The target is a prefoldin beta-like protein.

Target sequence: MADQRAHMQSLTDEYQGLQTELTTLISARQKLESQQQENASVKKEFKDLDDDAKIYKLVGPVLLKQETSEAKSTVEGRLEYIEKEIKRIEESIKGIQEKSEGKKMQIMQLQNQMQPAQP

Starting binder, a nanobody (numbered sequentially along the chain): QVQLQESGGGLVQPGGSLRLSCAASGRTISTYDISWFRQAPGKEREFVAVANAGGGPSFYADSVQGRFTVSRDDAKNTVYLQMNSLKPEDTAVYYCAIAYRLGENWYFSYWGQGTQVTVSS

Backbone model:
């Protein structure tokens, strides 16, 4: 009885930890998806710029002129990075979901073992 | 392509008012953030204000907060900068540009040719 309750508590704590981690990863993915949409819009706008277009980047209080090709490369590199990070997070989410299902099954099995015997 | 054209500049006495216009052609700008910048002789361009699209909040540089107001007339494809209580320090060429947010960075393009504001006795 006492050993089974301690084991049940351990499994429940582990499951709750996985749910917390899953929530964190889902939030991180949502943030990256928002950034991806924002960057894709800028890529579309930059696509039509002529080579002599005046693009400025705000660095602190100062505007610095940027070469058009450099600005385009920055947007494209950032989109590639974001895409890779979303894919990595999705794989992590899948792994946490699989671990969570395993813990859920162990909890259910232990609950069945803890039922009193019938007369 | 979009082209922005500033107008409304001129000579005004300290304490006076001017309203600048940033008229767009070639593209509807109702969904774009439009920024105002200014450049005094021998200085770098500095941020003045941004008129957010979609009725979002406007932002202002500390030096103009409370004196300048941005507004939009999307039907006329135009953004305005109302400048009140003008000071000699406001003397500059004023530019508008389309603003793009990329993560924590801001980029600006499609600059107009500018309009001169001179505040002098």
């Amino acid at each position: 009885m006492a050993d089974q309750r301690a084991h049940m508590q351990s499994l429940t704590d582990e499951y709750q930890g996985l749910q917390t981690e899953l929530t964190t990863l889902i939030s991180a993915r949502q943030k990256l998806e928002s950034q991806q949409q924002e960057n894709a819009s800028v890529k579309k706008e930059f696509k039509d710029l002529d080579d002599d277009a005046k693009i400025y980047k705000l660095v602190g209080p100062v505007l610095l002129k940027q070469e058009t090709s450099e600005a385009k490369s920055t947007v494209e590199g950032r989109l590639e990075y974001i895409e890779k990070e979303i894919k990595r997070i999705e794989e992590s989410i899948k792994g946490i979901q699989e671990k969570s299902e395993g813990k859920k099954m162990q909890i259910m099995q232990l609950q069945n073992q803890m039922q009193p015997a019938q007369p | 392509q979009v082209q922005l054209q500033e107008s409304g500049g001129g000579l005004v006495q300290p304490g006076g008012s001017l309203r600048l216009s940033c008229a767009a052609s070639g593209r509807t700008i109702s969904t774009y953030d439009i920024s105002w910048f200014r450049q005094a002789p021998g200085k770098e361009r500095e941020f003045v204000a941004v008129a957010n699209a979609g009725g979002g909040p406007s932002f202002y540089a500390d030096s103009v907060q409370g004196r300048f107001t941005v507004s939009r007339d999307d039907a006329k494809n135009t953004v305005y900068l109302q400048m009140n209580s003008l000071k000699p320090e406001d003397t500059a060429v004023y530019y508008c540009a389309i603003a793009y947010r990329l993560g924590e960075n801001w980029y600006f393009s499609y600059w107009g040719q500018g309009t001169q504001v001179t505040v002098s006795s």

All structures and binding changes described here are computed predictions, not laboratory measurements.

The first variant carries N105D, in the binder's CDR3 loop, and the substitution is a predicted gain for binding. N105 packs against K57, on a strand of the target. Aspartate is nearly the same size and keeps that packing, while its negative charge adds a salt bridge to the lysine. This pairing probably accounts for the gain, even though the binder's R101 loses its salt bridge to target E38. The variant becomes the parent, the design on which further substitutions are made.

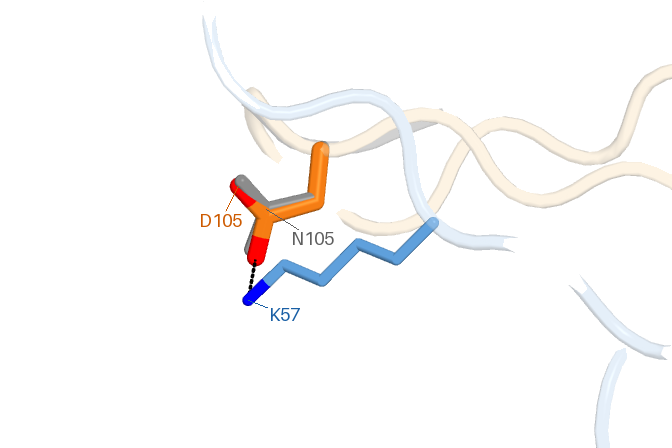
N105D beside target K57, with the old side chain in gray, the new one in orange and target residues in blue. Only one of the repeated predictions is pictured each time, with dashes for its possible hydrogen bonds; the description keeps to bonds found in a majority of the models.

Carrying Y100L, also in CDR3, the binder is predicted to bind more weakly than the parent. Y100 lies against E45 and F46 on a target helix. Leucine retains these contacts and reaches V42 as well, but the binder's S109 loses a hydrogen bond to the backbone of target K54. A branched side chain may be a poor replacement for a flat ring here, even when it touches the same residues. Tyrosine is kept.

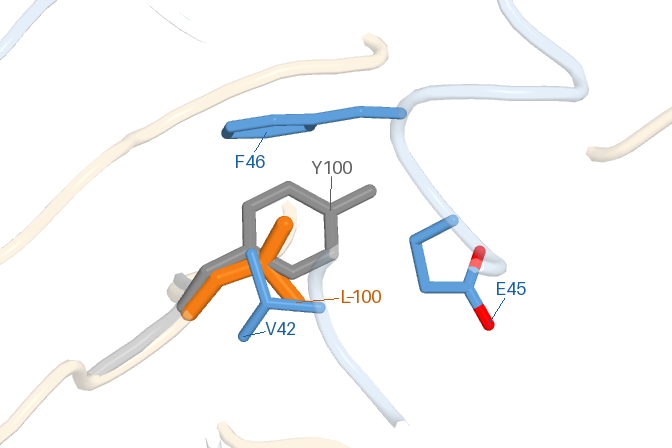
Y100L with target V42, E45 and F46.

The CDR3 substitution G103N weakens the modelled interaction with the target. Glycine only grazes target E38 and R78. Asparagine extends toward Q35 and N39 too, but all its contacts remain marginal. It may be giving up glycine's backbone freedom without finding a hydrogen-bond partner in return. G103 stays.

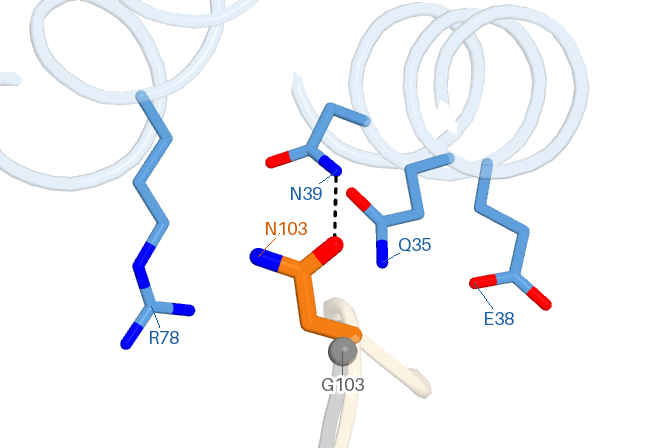
G103N with target Q35, E38, N39 and R78.

When L102R is compared with the parent, the predicted advantage lies with the parent, by a wide margin. L102, in CDR3, rests against N39, V42 and R78 on the target's helices. With arginine, the binder can no longer be placed on the target with confidence, so there are no new contacts to read. A long, positively charged side chain is plausibly ill-suited to a site bounded by a valine and another arginine. The substitution is dropped.

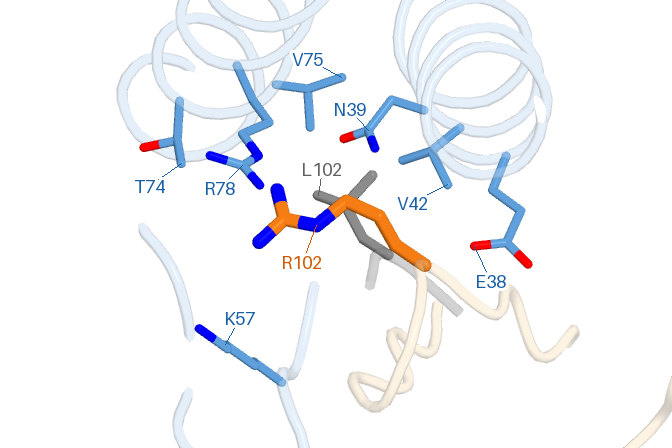
L102R with target residues including N39, V42, V75 and R78.

Together, Y32W in CDR1 and D105V in CDR3 amount to a predicted loss for binding. Tryptophan still packs on target E45 but lacks the hydrogen bond that tyrosine makes to it. Valine likewise stays against target K57 but cannot form the salt bridge. Losing that charge pair is a reasonable suspect, given the result of N105D, although the paired substitutions cannot be judged separately. Neither is retained.

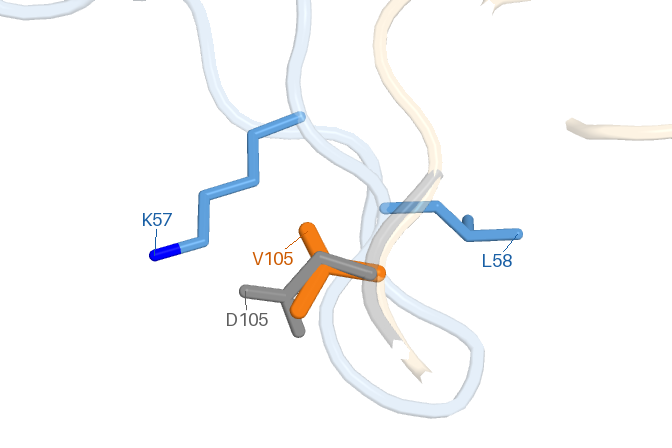
D105V with target K57 and L58.

With F108I, the binder is expected to hold the target less well than the parent does. F108, in CDR3, makes a backbone-to-backbone hydrogen bond with Y56 on a target strand, and its ring packs on target L58 and L63. The variant has no reliably modelled binding position. Isoleucine is also hydrophobic and is well suited to strands, so the likelier problem is that its shorter, branched shape cannot cover the leucines as the ring does. F108 remains.

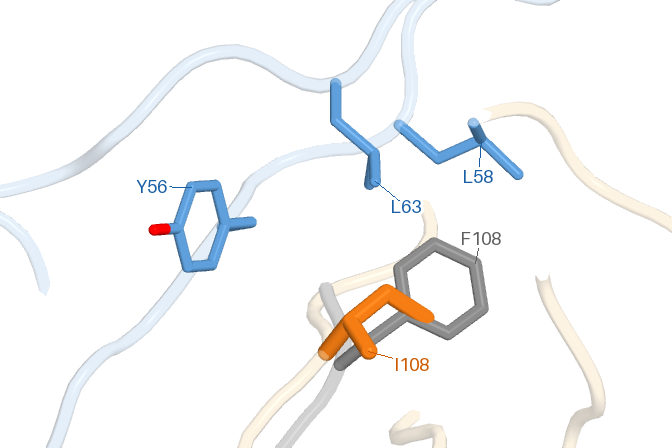
F108I with target Y56, L58 and L63.

R101W, in CDR3, greatly weakens the predicted interaction, and the modelled arrangement of the complex becomes uncertain. In the parent, R101 only brushes target E38 and V42, so its direct contacts do not explain a loss of this size. Arginine may help to shape the loop, or its charge may matter near the target's acidic residues. The parent is unchanged.

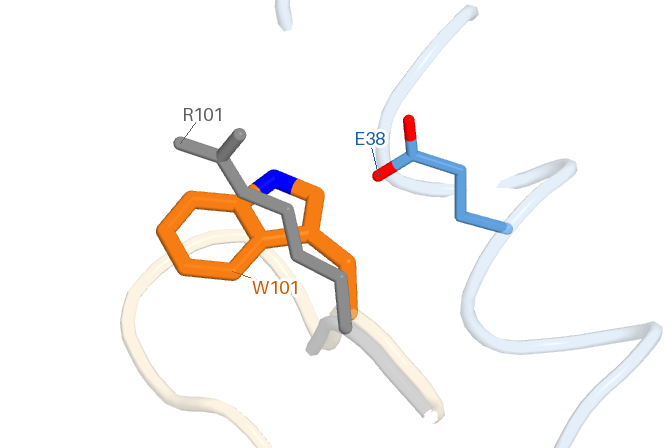
R101W beside target E38.

Between the parent and a variant combining R27T in CDR1 with L102F in CDR3, the prediction strongly favors the parent. No dependable model of the complex emerges. Threonine cannot replace the salt bridge from R27 to target E45, and phenylalanine puts a larger, rigid group where leucine meets target N39, V42 and R78. Either change could be responsible, and both are discarded.

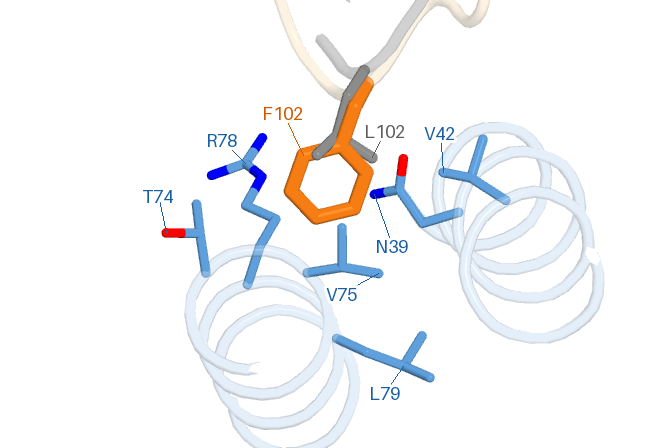
L102F with target residues including N39, V42, V75 and R78.

R101P represents a large loss in predicted binding and leaves the binder's placement unresolved. Again, little direct contact is at stake, only the arginine's light touch on target E38 and V42. Proline removes the charge, restricts the backbone and has no amide hydrogen to donate, any of which might disturb this part of CDR3. It is not adopted.

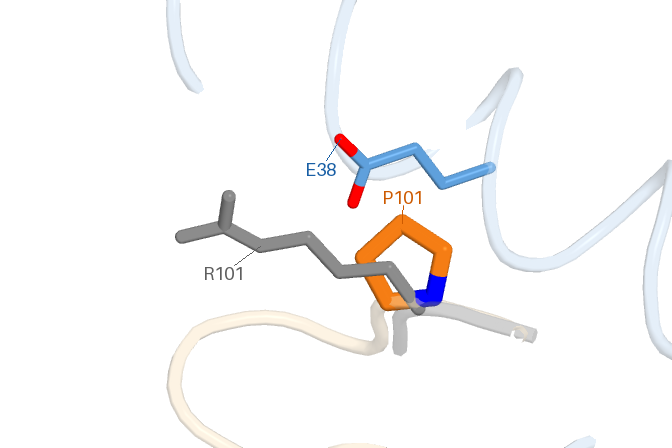
R101P beside target E38.

Bearing R101Y, the nanobody is predicted to be a much weaker binder than the parent, again without a trustworthy bound structure. Tyrosine offers a polar hydroxyl and leaves the backbone unrestricted, yet it fares like tryptophan and proline. The shared result suggests that something particular to arginine, perhaps its charge or its long, flexible chain, matters more than its sparse contacts imply. R101 is retained.

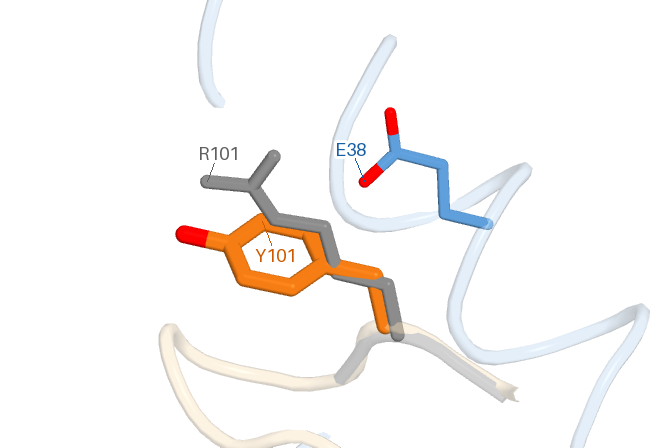
R101Y beside target E38.

Y100D severely weakens the computed interaction, to the point that the binder has no well-defined position. The substitution removes the ring that lies on target E45 and F46 and puts a short, negatively charged group near the glutamate. Lost packing and charge repulsion probably both contribute. Aspartate suits position 105, where it faces a lysine, but the surroundings here are quite different. Y100 stays.

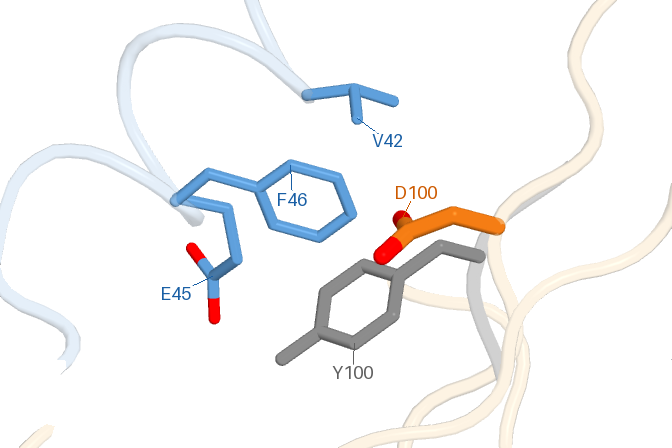
Y100D with target V42, E45 and F46.

For L102I against the parent, the predicted advantage goes to the variant. Leucine packs on target N39, V42 and R78. Isoleucine keeps V42 and R78 but exchanges the polar N39 for the hydrophobic F46 and V75. Farther along CDR3, Y107 gains packing on target Q66, and S109 on target I55. Because these side chains are isomers, the gain probably comes from shape: branching nearer the backbone appears to fit better between the helices. This variant becomes the parent.

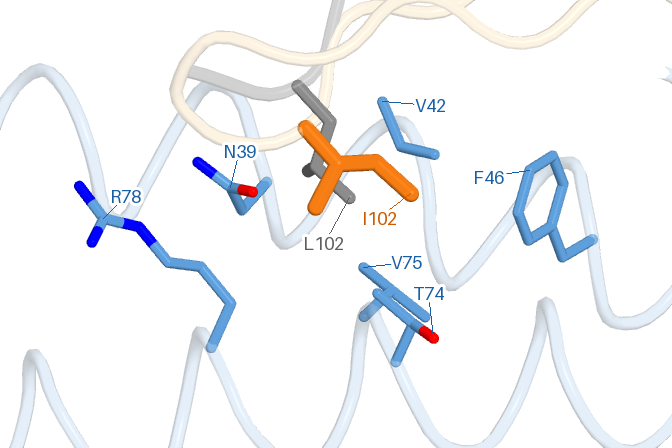
L102I with target residues including N39, V42, F46, V75 and R78.

Y110S, in CDR3, makes essentially no difference to predicted binding. Tyrosine packs on L49 in a target loop, whereas serine makes no consistent contact. The binder's framework residue R45 also comes close to the like-charged target K54. Since neither change carries an evident cost, the packing on L49 seems dispensable in this parent. With nothing gained, Y110 is kept.

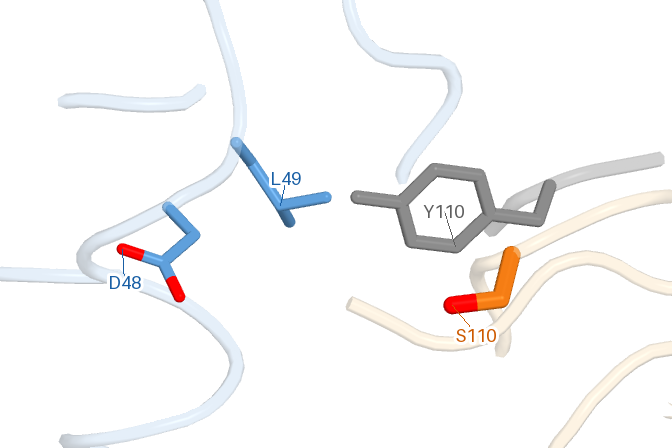
Y110S with target D48 and L49.

Carrying Y100L, now on the parent that contains I102, the binder is expected to bind far more weakly. Here tyrosine packs on target V42, E45 and F46, and with leucine the complex cannot be modelled confidently. The penalty is greater than it was with L102, perhaps because Y100 and I102 now share V42 and F46 and depend on each other for a close fit. The substitution is again set aside.

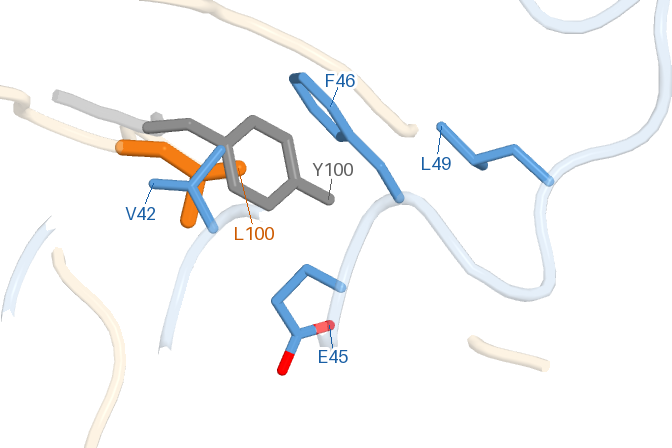
Y100L with target V42, E45, F46 and L49.

The combination of Y100S and G103L sharply weakens the predicted interaction and yields no convincing binding arrangement. Serine is too small to cover target V42, E45 and F46 as tyrosine does. Leucine adds hydrophobic bulk where glycine just skims the polar target residues N39 and R78. The other replacements of Y100 make serine a likely cause, but its effect is not isolated here. Neither substitution is carried forward.

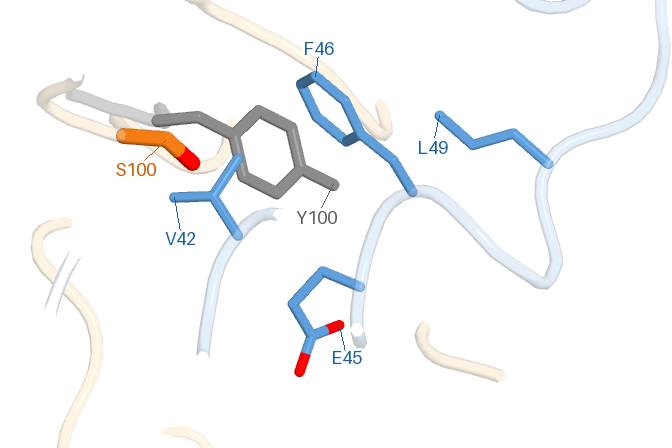
Y100S with target V42, E45, F46 and L49.

Set against the parent, S109K in CDR3 is roughly a tie in predicted binding. Serine hydrogen-bonds to the backbone of target K54 and packs on I55. Lysine gives up the hydrogen bond but packs on target L49 as well as I55. Elsewhere, binder F47 gains packing on target L58 and binder Y100 a hydrogen bond to target E45, while binder Y32 and Y110 lose their packing on E45 and L49, respectively. These gains and losses appear to cancel, and S109 remains.

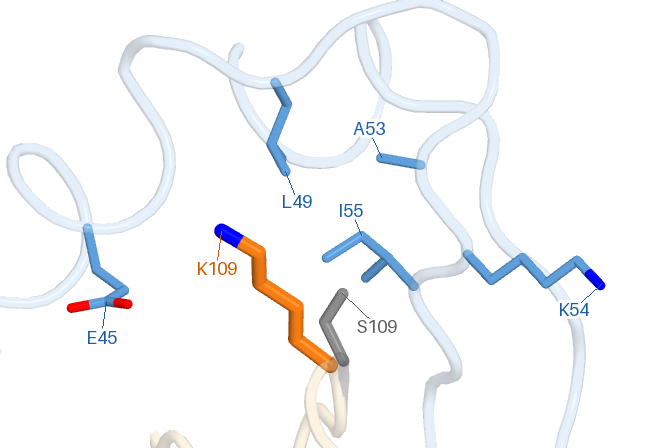
S109K with target E45, L49, A53, K54 and I55.

I102F is a major setback for predicted binding. Phenylalanine still touches target V75 and R78, but it leaves V42 and F46 for the more polar N39 and T74. The binder's S109 also loses its packing on target I55. The ring seems too large to sit where isoleucine does, which suggests that this site rewards fit more than hydrophobic bulk. I102 is kept.

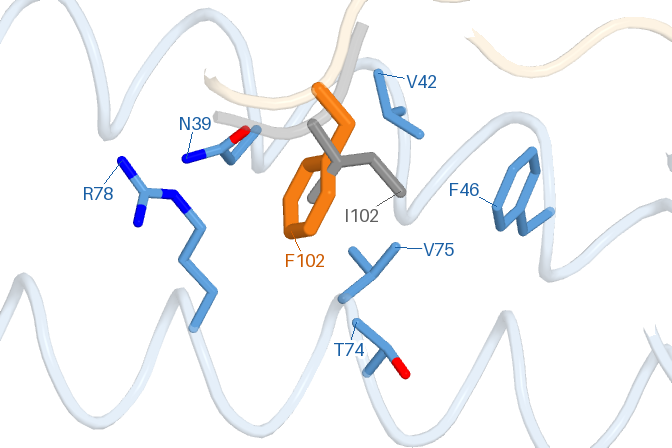
I102F with target N39, V42, F46, T74, V75 and R78.

With Y107K in CDR3, the binder is predicted to be much weaker than the parent, and its position on the target is in doubt. Y107 packs against target I55, K57 and Q66. Lysine lacks the ring's broad surface and would bring a positive charge near K57, the partner of binder D105. Both features plausibly count against it, and the parent stands.

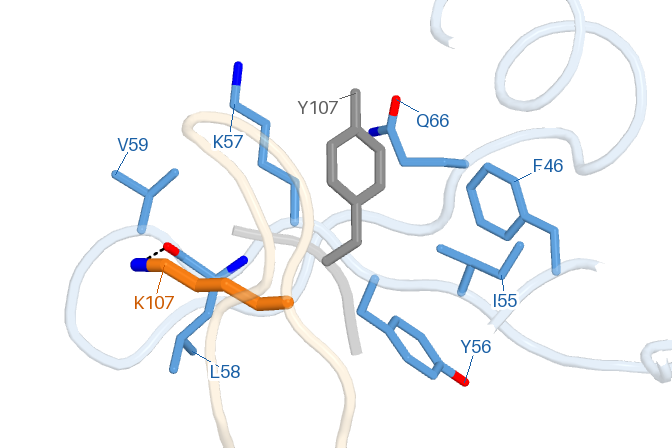
Y107K with target residues including I55, K57 and Q66.

Y32L in CDR1, together with G103T in CDR3, strengthens the predicted interaction. Leucine preserves the packing on target E45 but gives up tyrosine's hydrogen bond, which is evidently not essential. Threonine forms a hydrogen bond with target N39, which glycine hardly reaches and which asparagine failed to engage earlier. In addition, binder D105 gains a salt bridge to target R78, and binder Y110 packs on target D50 and hydrogen-bonds to its backbone. The loop may be better seated overall, but neither substitution can be credited alone. Both are kept.

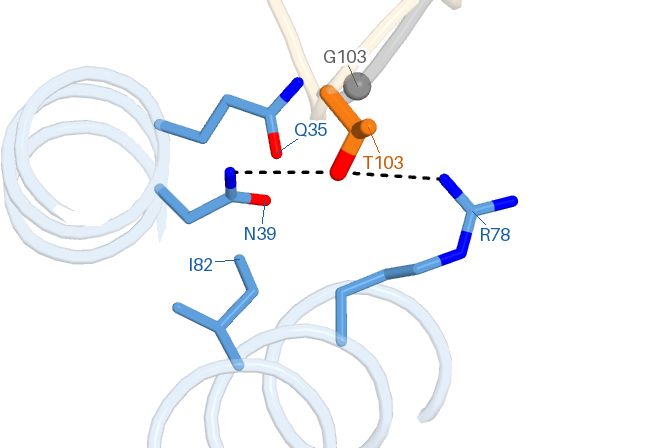
G103T with target Q35, N39, R78 and I82.

This last variant is the best design overall. It differs from the starting nanobody by Y32L, L102I, G103T and N105D, has a confidently modelled interface, and is predicted to bind far better.

Final sequence: QVQLQESGGGLVQPGGSLRLSCAASGRTISTLDISWFRQAPGKEREFVAVANAGGGPSFYADSVQGRFTVSRDDAKNTVYLQMNSLKPEDTAVYYCAIAYRITEDWYFSYWGQGTQVTVSS

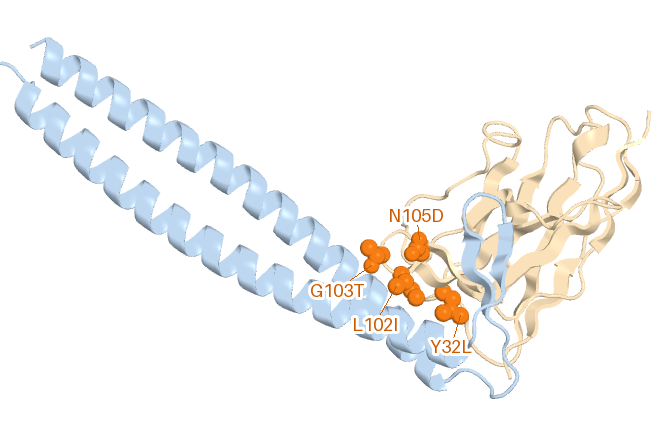
The final complex, with the target in pale blue, the binder in pale orange and the side chains that differ from the start as orange spheres.

For this target, the predictions favor a CDR3 that spans the helices and the neighboring strand. On the helical side, they favor tyrosine at binder position 100, over target V42, E45 and F46, and a compact, branched hydrophobe at 102, where isoleucine reaches V42, F46, V75 and R78. Arginine is preferred at 101 despite its few contacts. A small hydrogen-bonding residue at 103 can engage target N39, although threonine was tested only alongside L32. A negative charge at 105 complements target K57 and, in the final design, R78.

On the strand side, binder W106 and F108 pair through their backbones with target L58 and Y56. Aromatic side chains are favored at 107, against target I55, K57 and Q66, and at 108, against L58 and L63. The binder's framework residues F37, R45 and W111 also pack on target L63, and R27 and L32 in CDR1 engage target E45. Positions 109 and 110 appear more tolerant, at least before Y110 acquires its contacts with target D50.

The predictions disfavor replacing the rings at 100, 107 and 108, putting an aromatic residue or proline at 101, and enlarging the side chain at 102. They also argue against placing like charges together at the center of the interface: a negative one at 100 near target E45, or a positive one at 102 near R78 or at 107 near K57.